Target, a cupin type-2 domain-containing protein: MAKIVNTYDVPRLYSQNDGRFRYEAVKENVLGLKNICGEIVVYPPGSSGASHKHIGTEHLFYITEGRGTIYIDDQPQEVKAGDFIAVFDGERHWFKNHTQETFAFLELFAPVKYQSIWDNPDLK

Starting design, a 75-residue minibinder: SRLRVDIVIENGDIDDADDEDVILVFVIKDENGKETASVRIRRKDINDATIEEKAKALSKDEAKAFKKRARLMVN

Backbone model:
Amino acid sequence: MAKIVNTYDVPRLYSQNDGRFRYEAVKENVLGLKNICGEIVVYPPGSSGASHKHIGTEHLFYITEGRGTIYIDDQPQEVKAGDFIAVFDGERHWFKNHTQETFAFLELFAPVKYQSIWDNPDLK
Amino acid sequence: SRLRVDIVIENGDIDDADDEDVILVFVIKDENGKETASVRIRRKDINDATIEEKAKALSKDEAKAFKKRARLMVN
Repeated sequence: MAKIVNTYDVPRLYSQNDGRFRYEAVKENVLGLKNICGEIVVYPPGSSGASHKHIGTEHLFYITEGRGTIYIDDQPQEVKAGDFIAVFDGERHWFKNHTQETFAFLELFAPVKYQSIWDNPDLK
Repeated sequence: SRLRVDIVIENGDIDDADDEDVILVFVIKDENGKETASVRIRRKDINDATIEEKAKALSKDEAKAFKKRARLMVN
């Protein structure tokens, strides 16, 4: 059955050491999706992410607000609201907001990556 | 009377959110954004029993709001 959730009705997740925050909206325990995972990530002015790569999954980004820079294998690309960005399996990526305005995007990834190790192997 | 709960990672950044050793602080805020309570739990310790135990220290409305959000973190 279809589910509808507004971004601002899900918990914000942030750190006191990181000006960025995210809305945990595209998660199985929120929307019930089993094969797609994601979140809205918000980058205040001047904020930066850490470089990451993921094995076995692809990312789709859609820029919802502002402008910023994505680094793909350390090569910069300028992006802005309305842009879709595909990052393929194994490509390192990270974002920076060099601007004085909010930069935000939807991040989706599929297949779902999870770090869960079953304490009981018959749980599925 | 509408309470909002934010989740804060105490010992990392948002890229570390799924690390089992992170400490999550559930910050309960009133409609003006003022913190009224907080609950601190290590991510690997979040389960129904721990959520109920931590909720005992909260007001009725705070406990309801906290449990709703904390259950989203149970895996």

The site centred on target residues Pro11 to Arg22, which offered an exposed strand edge, a loop and several arginines. The binder's first strand paired with that edge through Ile7 and Ile9, the following loop set Ile14 against target Arg20, Phe21 and Arg22, and the second helix covered target Pro11. All structures and binding effects described here were computed, not measured.

In round 1, D13H/D15P kept predicted binding steady. Both loop aspartates had formed salt bridges with target Arg20. His13 instead hydrogen-bonded to that arginine and reached target Leu123 and Lys124, while Pro15 lay against target Arg22 in a shifted pose. The new contacts may have offset the lost charge pairs. The starting sequence remained the working design.

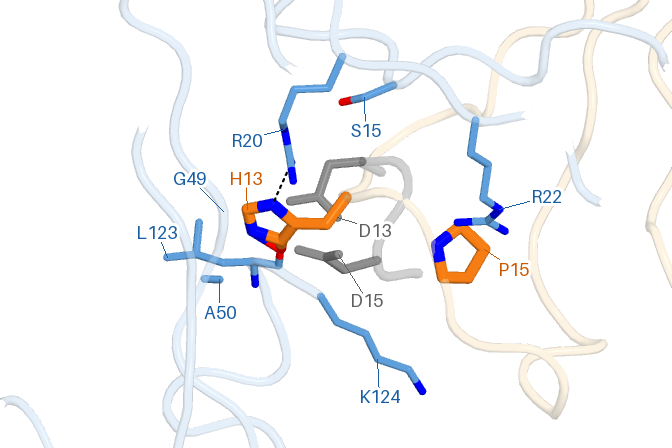
D13H/D15P near target Arg20, Arg22, Leu123 and Lys124, with old side chains gray, new ones orange and target residues blue. These views use one predicted model apiece and draw its polar contacts as dashes; a bond that most other predictions lack is treated as absent in the text.

Round 2 tested V8I/I9Y/K29L/L72P, and predicted binding moved downward. Binder Val8 and Ile9 had lined target Leu13 to Gln16, Lys29 had grazed target Tyr14, and Leu72 had covered target Pro11. The variant could not be placed reliably. Tyrosine may have crowded the strand pairing, or proline may have disrupted the helix.

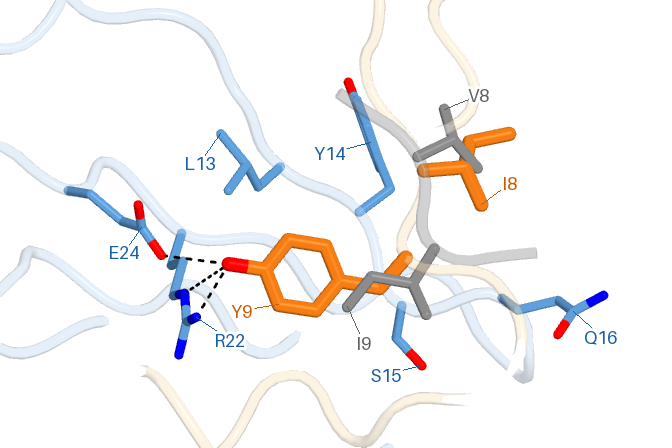
I9Y/V8I beside target Leu13, Tyr14, Ser15 and Gln16.

In round 3, V5M/I7W/G12Y/R69V was expected to weaken binding, and no dependable complex emerged. Binder Ile7 had fitted against target Pro11 and Leu13, where tryptophan may be too large. Valine could not reproduce a side-chain hydrogen bond from Arg69 to the backbone of target Asp9. Gly12 had bonded to target Ser15, whereas Val5 had no stable contact.

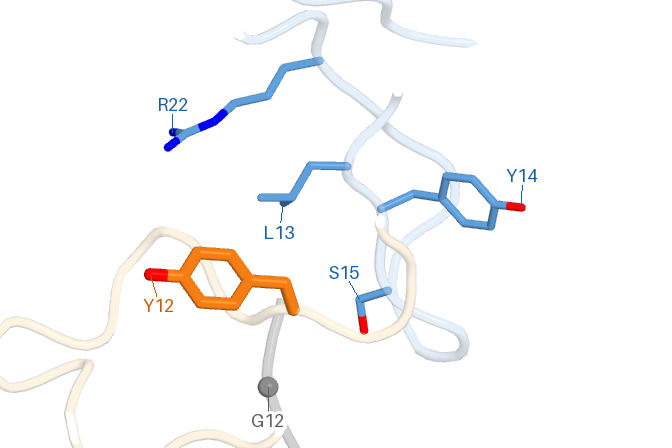
G12Y overlaid on the earlier pose, near target Leu13, Tyr14, Ser15 and Arg22.

In round 4, G12S/I14V probably made no difference to modelled binding. Ser12 lost the backbone hydrogen bond to target Ser15 as the pose shifted. Val14 gave up target Leu13 and Tyr14 but still rested on target Arg20, Phe21 and Arg22, suggesting that a smaller branched side chain could serve there. Neither substitution was kept.

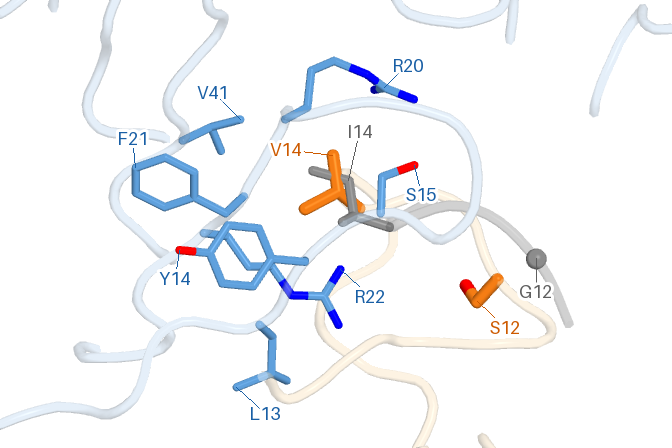
I14V/G12S with target Ser15, Arg20, Phe21 and Arg22.

Against the working design, D6T/I9H in round 5 likely tied on predicted binding. Thr6 retained contact with target Tyr14 but lost the salt bridge to target Arg12. His9 kept its backbone pairing and exchanged packing on target Leu13 and Ser15 for a hydrogen bond to target Arg22. The pose moved, the trades apparently balanced, and the variant was set aside.

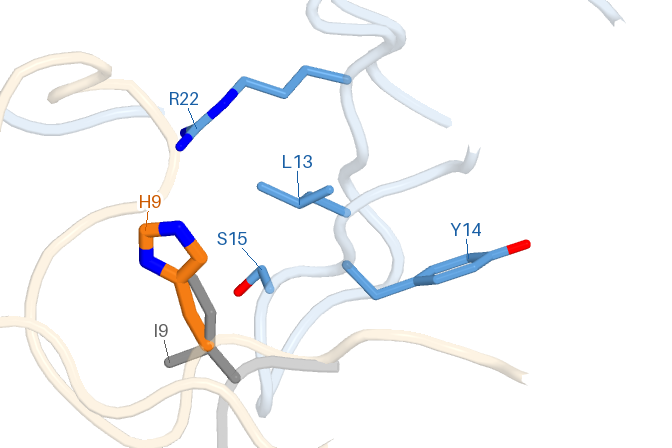
I9H with target Leu13, Tyr14, Ser15 and Arg22.

The D6E/I14P variant of round 6 was predicted to bind on par with the working design and was not adopted. Glu6 lost the salt bridge to target Arg12, and Pro14 kept none of the isoleucine's extensive packing. In the altered pose, binder Glu10 and Asn11 engaged target Gln16, but the contacts did not fully explain the tolerance.

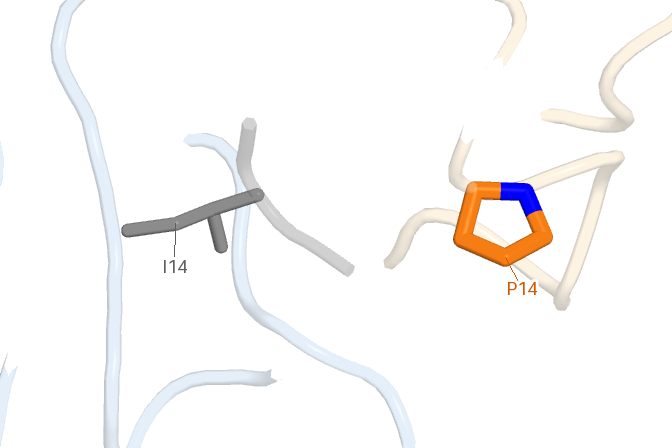
I14P with the old binder overlaid on the new pose and no target residue close enough to draw.

In round 7, G12Y/N47T raised predicted binding. Tyr12 traded the backbone bond to target Ser15 for packing against target Lys124, whose long aliphatic stem suits an aromatic ring. Binder position 47 had no stable contact before or after. Elsewhere, binder Asp16 reached target Trp118 and binder Asp18 paired with target Lys27, so the gain may have come from the loop as a whole. Both substitutions entered the working design.

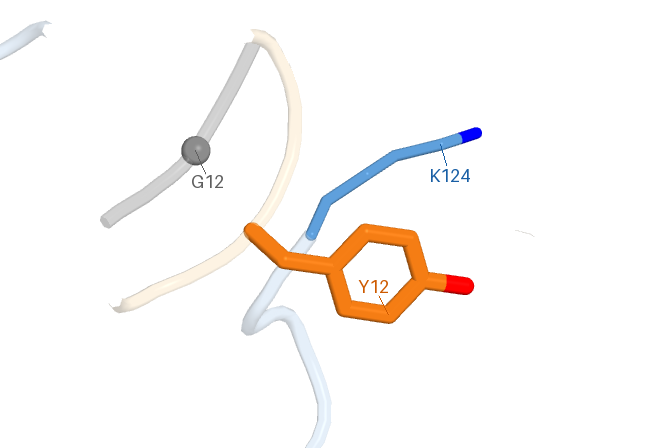
G12Y beside target Lys124.

Round 8 tested E10W/N11D/D15E/M73S, and predicted binding moved sharply downward. Binder Glu10 had touched target Gln16, Asn11 had been peripheral, Asp15 had paired with target Arg20, and Met73 had covered target Pro11 and Leu13. Without a reliable pose the cause was uncertain, although a small polar serine would cover that hydrophobic patch poorly.

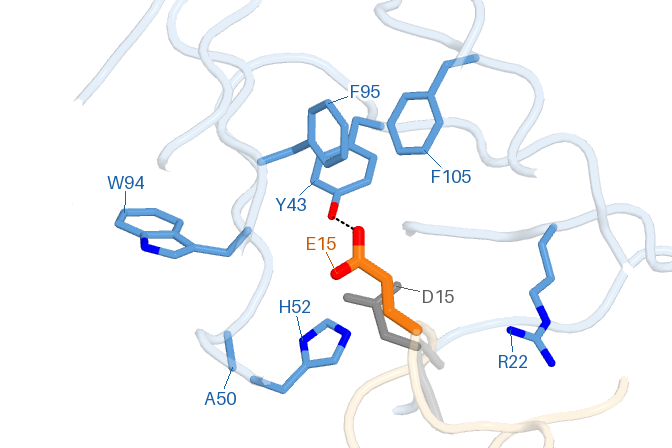
D15E with target Arg22, Tyr43, Ala50 and His52.

In round 9, I14R/A17Y/L24V/R43Q was expected to weaken binding greatly, and the model settled on no clear arrangement. Arg14 put a positive charge where isoleucine had lain against target Arg20 and Arg22, and Gln43 removed the charge that had paired with target Glu24. Either could have contributed, as could the substitutions at binder Ala17 and Leu24, which had only brushed the target.

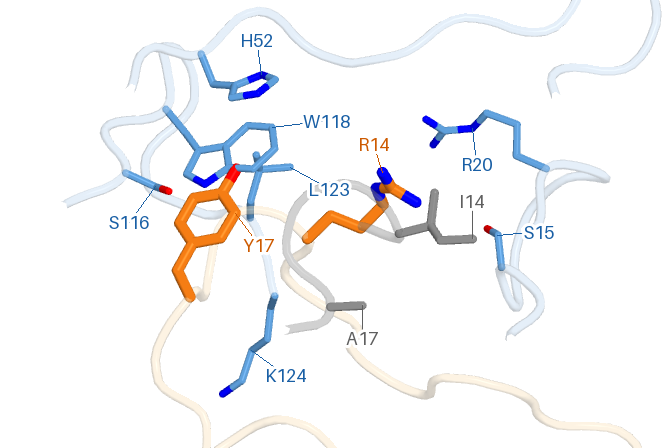
I14R/A17Y overlaid on the earlier pose, near target Ser15, Arg20, His52 and Trp118.

In round 10, Y12D/I14D/A17D/M73F impaired modelled binding and left the pose unresolved. Aspartates replaced the binder's marginal Ala17 and the Tyr12 and Ile14 side chains that had packed against the target. Burying clustered carboxylates is costly and may have outweighed any attraction to the nearby basic residues. Phe73 also put a rigid ring where flexible methionine had met target Pro11 and Leu13.

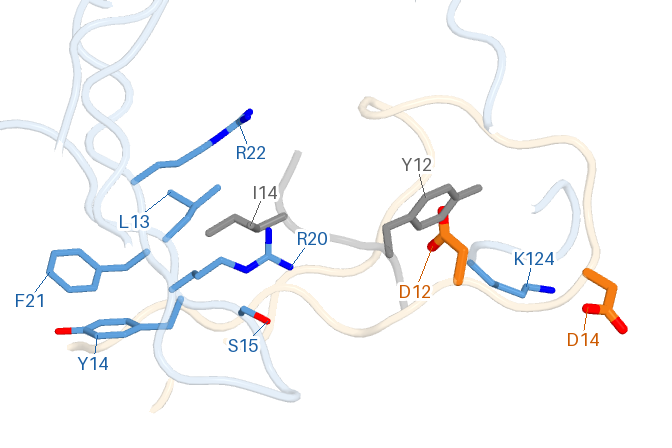
I14D/Y12D overlaid on the earlier pose, near target Arg20, Phe21, Arg22 and Lys124.

Against the working design, R43K/M73S in round 11 lost heavily on predicted binding, with no trustworthy pose. Lysine preserved the charge with which Arg43 had engaged target Glu24, whereas serine removed the hydrophobic reach of Met73 toward target Pro11 and Leu13. M73S, shared with round 8, was the likelier cause, but it was never tested alone.

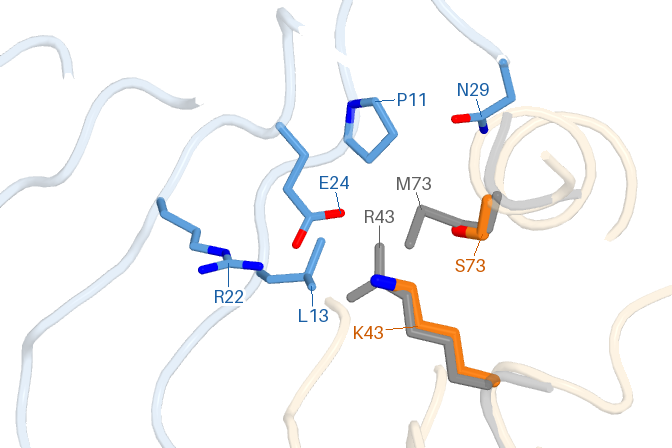
R43K/M73S overlaid on the earlier pose, near target Pro11, Leu13, Arg22 and Glu24.

The I9L/E10D variant of round 12 was predicted to match the working design and was not retained. Leu9 still packed against target Leu13 and paired with target Tyr14, but both it and the shorter Asp10 let go of target Gln16. Binder Asp6 regained its salt bridge to target Arg12 while binder Asp13 lost its own to target Arg20, plausibly an even exchange.

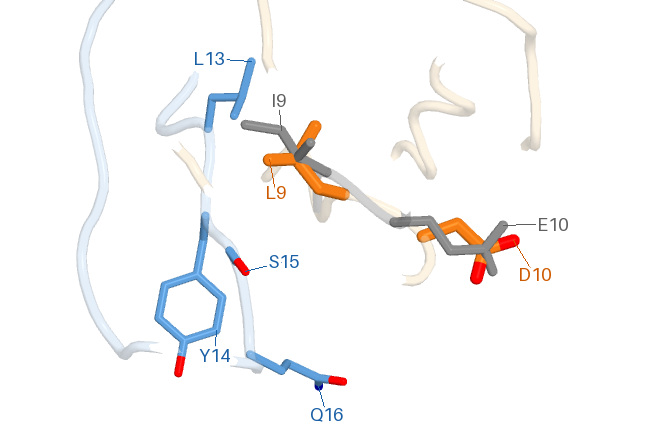
I9L/E10D along target Leu13, Tyr14, Ser15 and Gln16.

In round 13, D13T/D18L appeared to lower predicted binding, though with some doubt. Binder Asp13 had formed a salt bridge with target Arg20, and binder Asp18 with target Arg22 and Lys27. Their replacements only skimmed the surface. Losing those pairs may have cost more than was saved by easing repulsion from target Glu24 and Glu39.

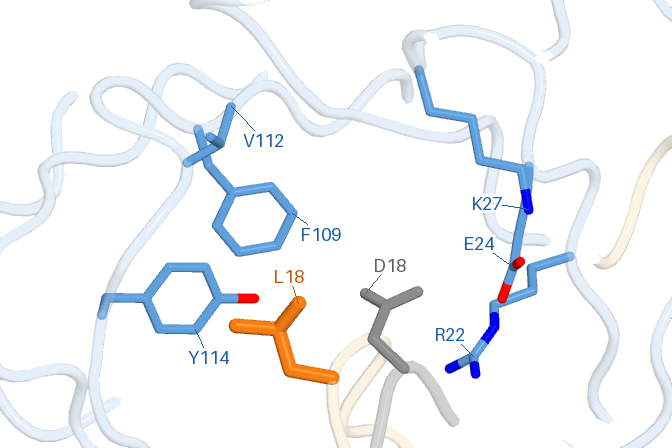
D18L near target Arg22, Glu24, Lys27 and Tyr114.

Round 14 tested I9V/Y12G/D13T/V74Q, and predicted binding moved sharply upward. Val9 kept its backbone pairing with target Tyr14 and Gln16. The restored Gly12 left target Lys124 and bonded to the backbone of target Gln16 and Asn17. Thr13 replaced the salt bridge to target Arg20 with a hydrogen bond and packed against target Ser15 and Asp18, while the Gln74 backbone bonded to target Asn29, which valine had only grazed. Binder Asp6 and Ile7 also re-engaged target Arg12. Glycine's flexibility may have let the loop lie closer, which could explain why Thr13 made contacts it had lacked beside Tyr12. All four substitutions were carried forward, with their separate contributions unknown.

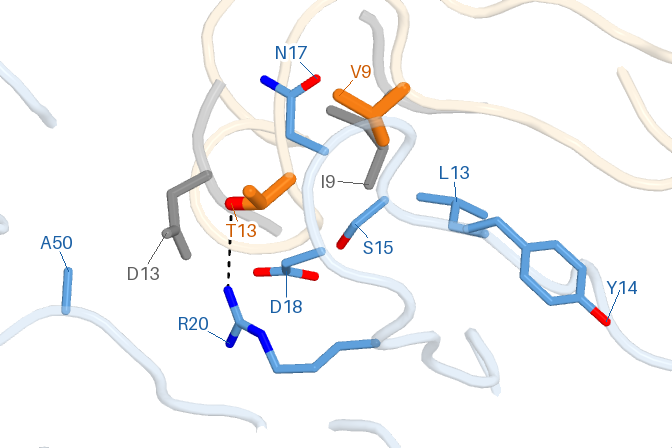
D13T/I9V with target Tyr14, Ser15, Asp18 and Arg20.

In round 15, V9L/T13D/R69H/M73L was expected to weaken binding. Leu9 lost the backbone bond to target Gln16, His69 lost the hydrogen bond to target Asp9, and Leu73 kept target Pro11 but left target Leu13. Asp13 restored the salt bridge to target Arg20, which apparently could not make up for a looser strand and helix.

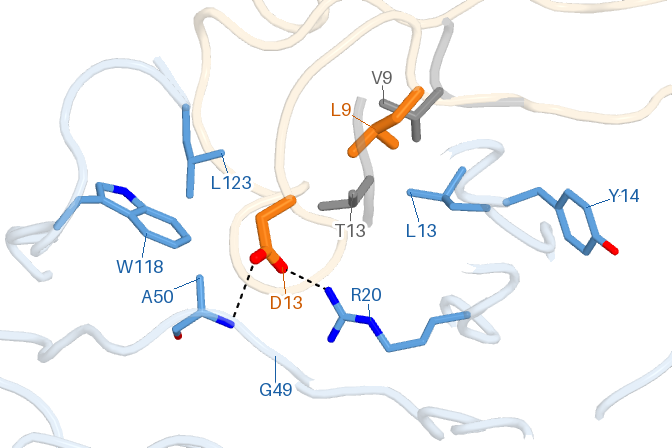
T13D/V9L with target Leu13, Tyr14, Arg20 and Trp118.

In round 16, N11D/G12D/A17D/Q74F severely impaired modelled binding. The pose shifted, and binder positions 11 and 12 lost their backbone hydrogen bonds to target Gln16 and Asn17. Asp17 made only glancing contacts, and Phe74 lost the bond to target Asn29. Adding carboxylates to an already acidic loop while removing its glycine may have disfavored the bound shape.

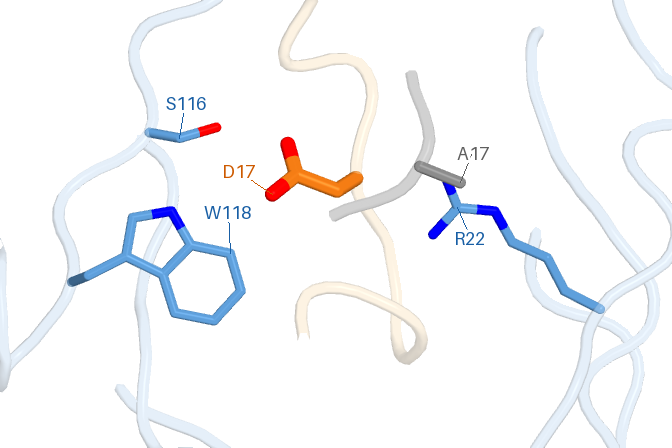
A17D with the old binder overlaid on the new pose, near target Arg22, Ser116 and Trp118.

Against the working design, V8L/N11G in round 17 won on predicted binding. Val8 had touched only target Gln16, whereas the longer Leu8 extended across target Tyr14, Ser15 and Gln16. Gly11 gave up the asparagine's hydrogen bonds, and nearby backbone pairing with target Gln16 was lost, but binder Gly12 gained a bond to target Ser15 and Ile14 to target Asp18. Broader packing and a more pliable turn may both have helped. Both substitutions were kept.

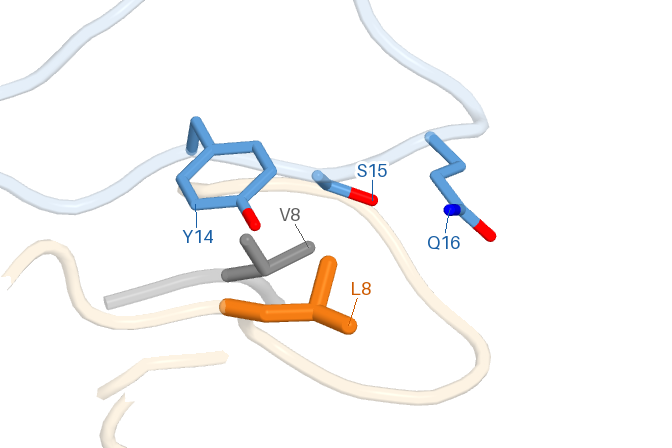
V8L beside target Tyr14, Ser15 and Gln16.

The L8E/T13N/V27A/L72K variant of round 18 was predicted to bind far more weakly than the working design. Glu8 kept only target Gln16, Asn13 lost the threonine's hold on target Asp18 and Lys124, and Lys72 retained target Pro11 but not Val30. Ala27 lost a faint contact with target Tyr14. Replacing nonpolar surface with polar groups at several positions plausibly caused the decline.

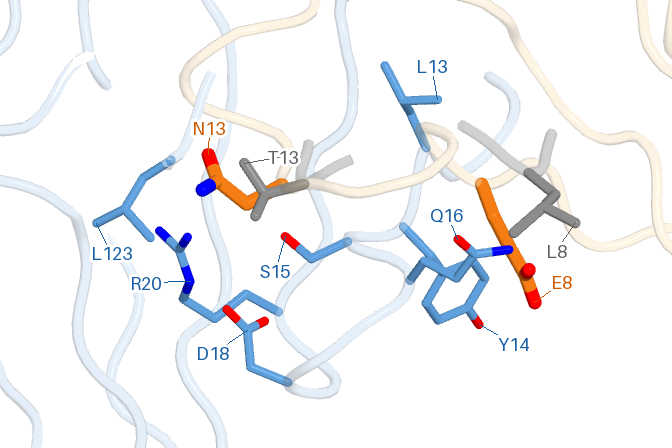
T13N/L8E with target Tyr14, Gln16, Asp18 and Arg20.

The best design came from round 17. It carried V8L/I9V/N11G/D13T/N47T/V74Q relative to the start, had far better predicted binding, and gave a confidently modelled interface.

Final design: SRLRVDILVEGGTIDDADDEDVILVFVIKDENGKETASVRIRRKDITDATIEEKAKALSKDEAKAFKKRARLMQN

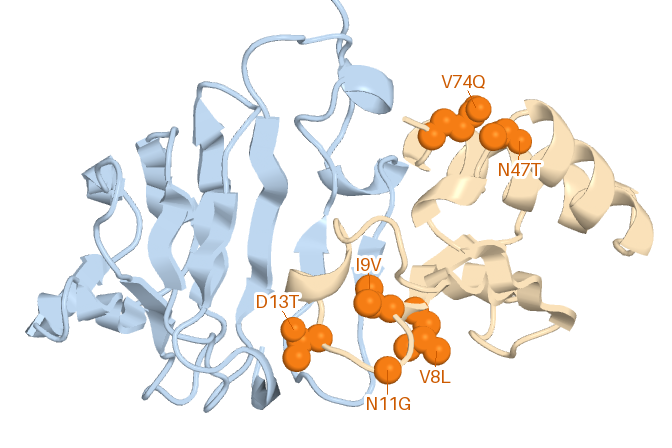
The final complex, with the target pale blue, the binder pale orange and side chains that differ from the start as orange spheres.

For this target, the predictions favored a binder strand whose backbone pairs with target Arg12 and Tyr14. Aliphatic side chains suited binder positions 7 to 9, with Ile7 and Val9 against target Leu13 and Leu8 across target Tyr14 to Gln16. In the binder's loop, they favored glycines at 11 and 12, threonine at 13 alongside those glycines, and an uncharged residue such as isoleucine at 14. Binder aspartates at 6, 15, 16 and 18 complemented target Arg12, Arg20, Lys124 and Arg22, respectively, although some salt bridges proved exchangeable. On the binder's helix, the favored residues were Arg69, reaching the backbone of target Asp9, and hydrophobic Leu72 and Met73, covering target Pro11, Leu13 and Val30.

The predictions disfavored variants with large aromatics at binder position 7 or 9, charges at 8, 11, 12, 14 or 72, or any tested replacement of Arg69 or Met73. Because substitutions were always made in groups, these position-level preferences remain inferences.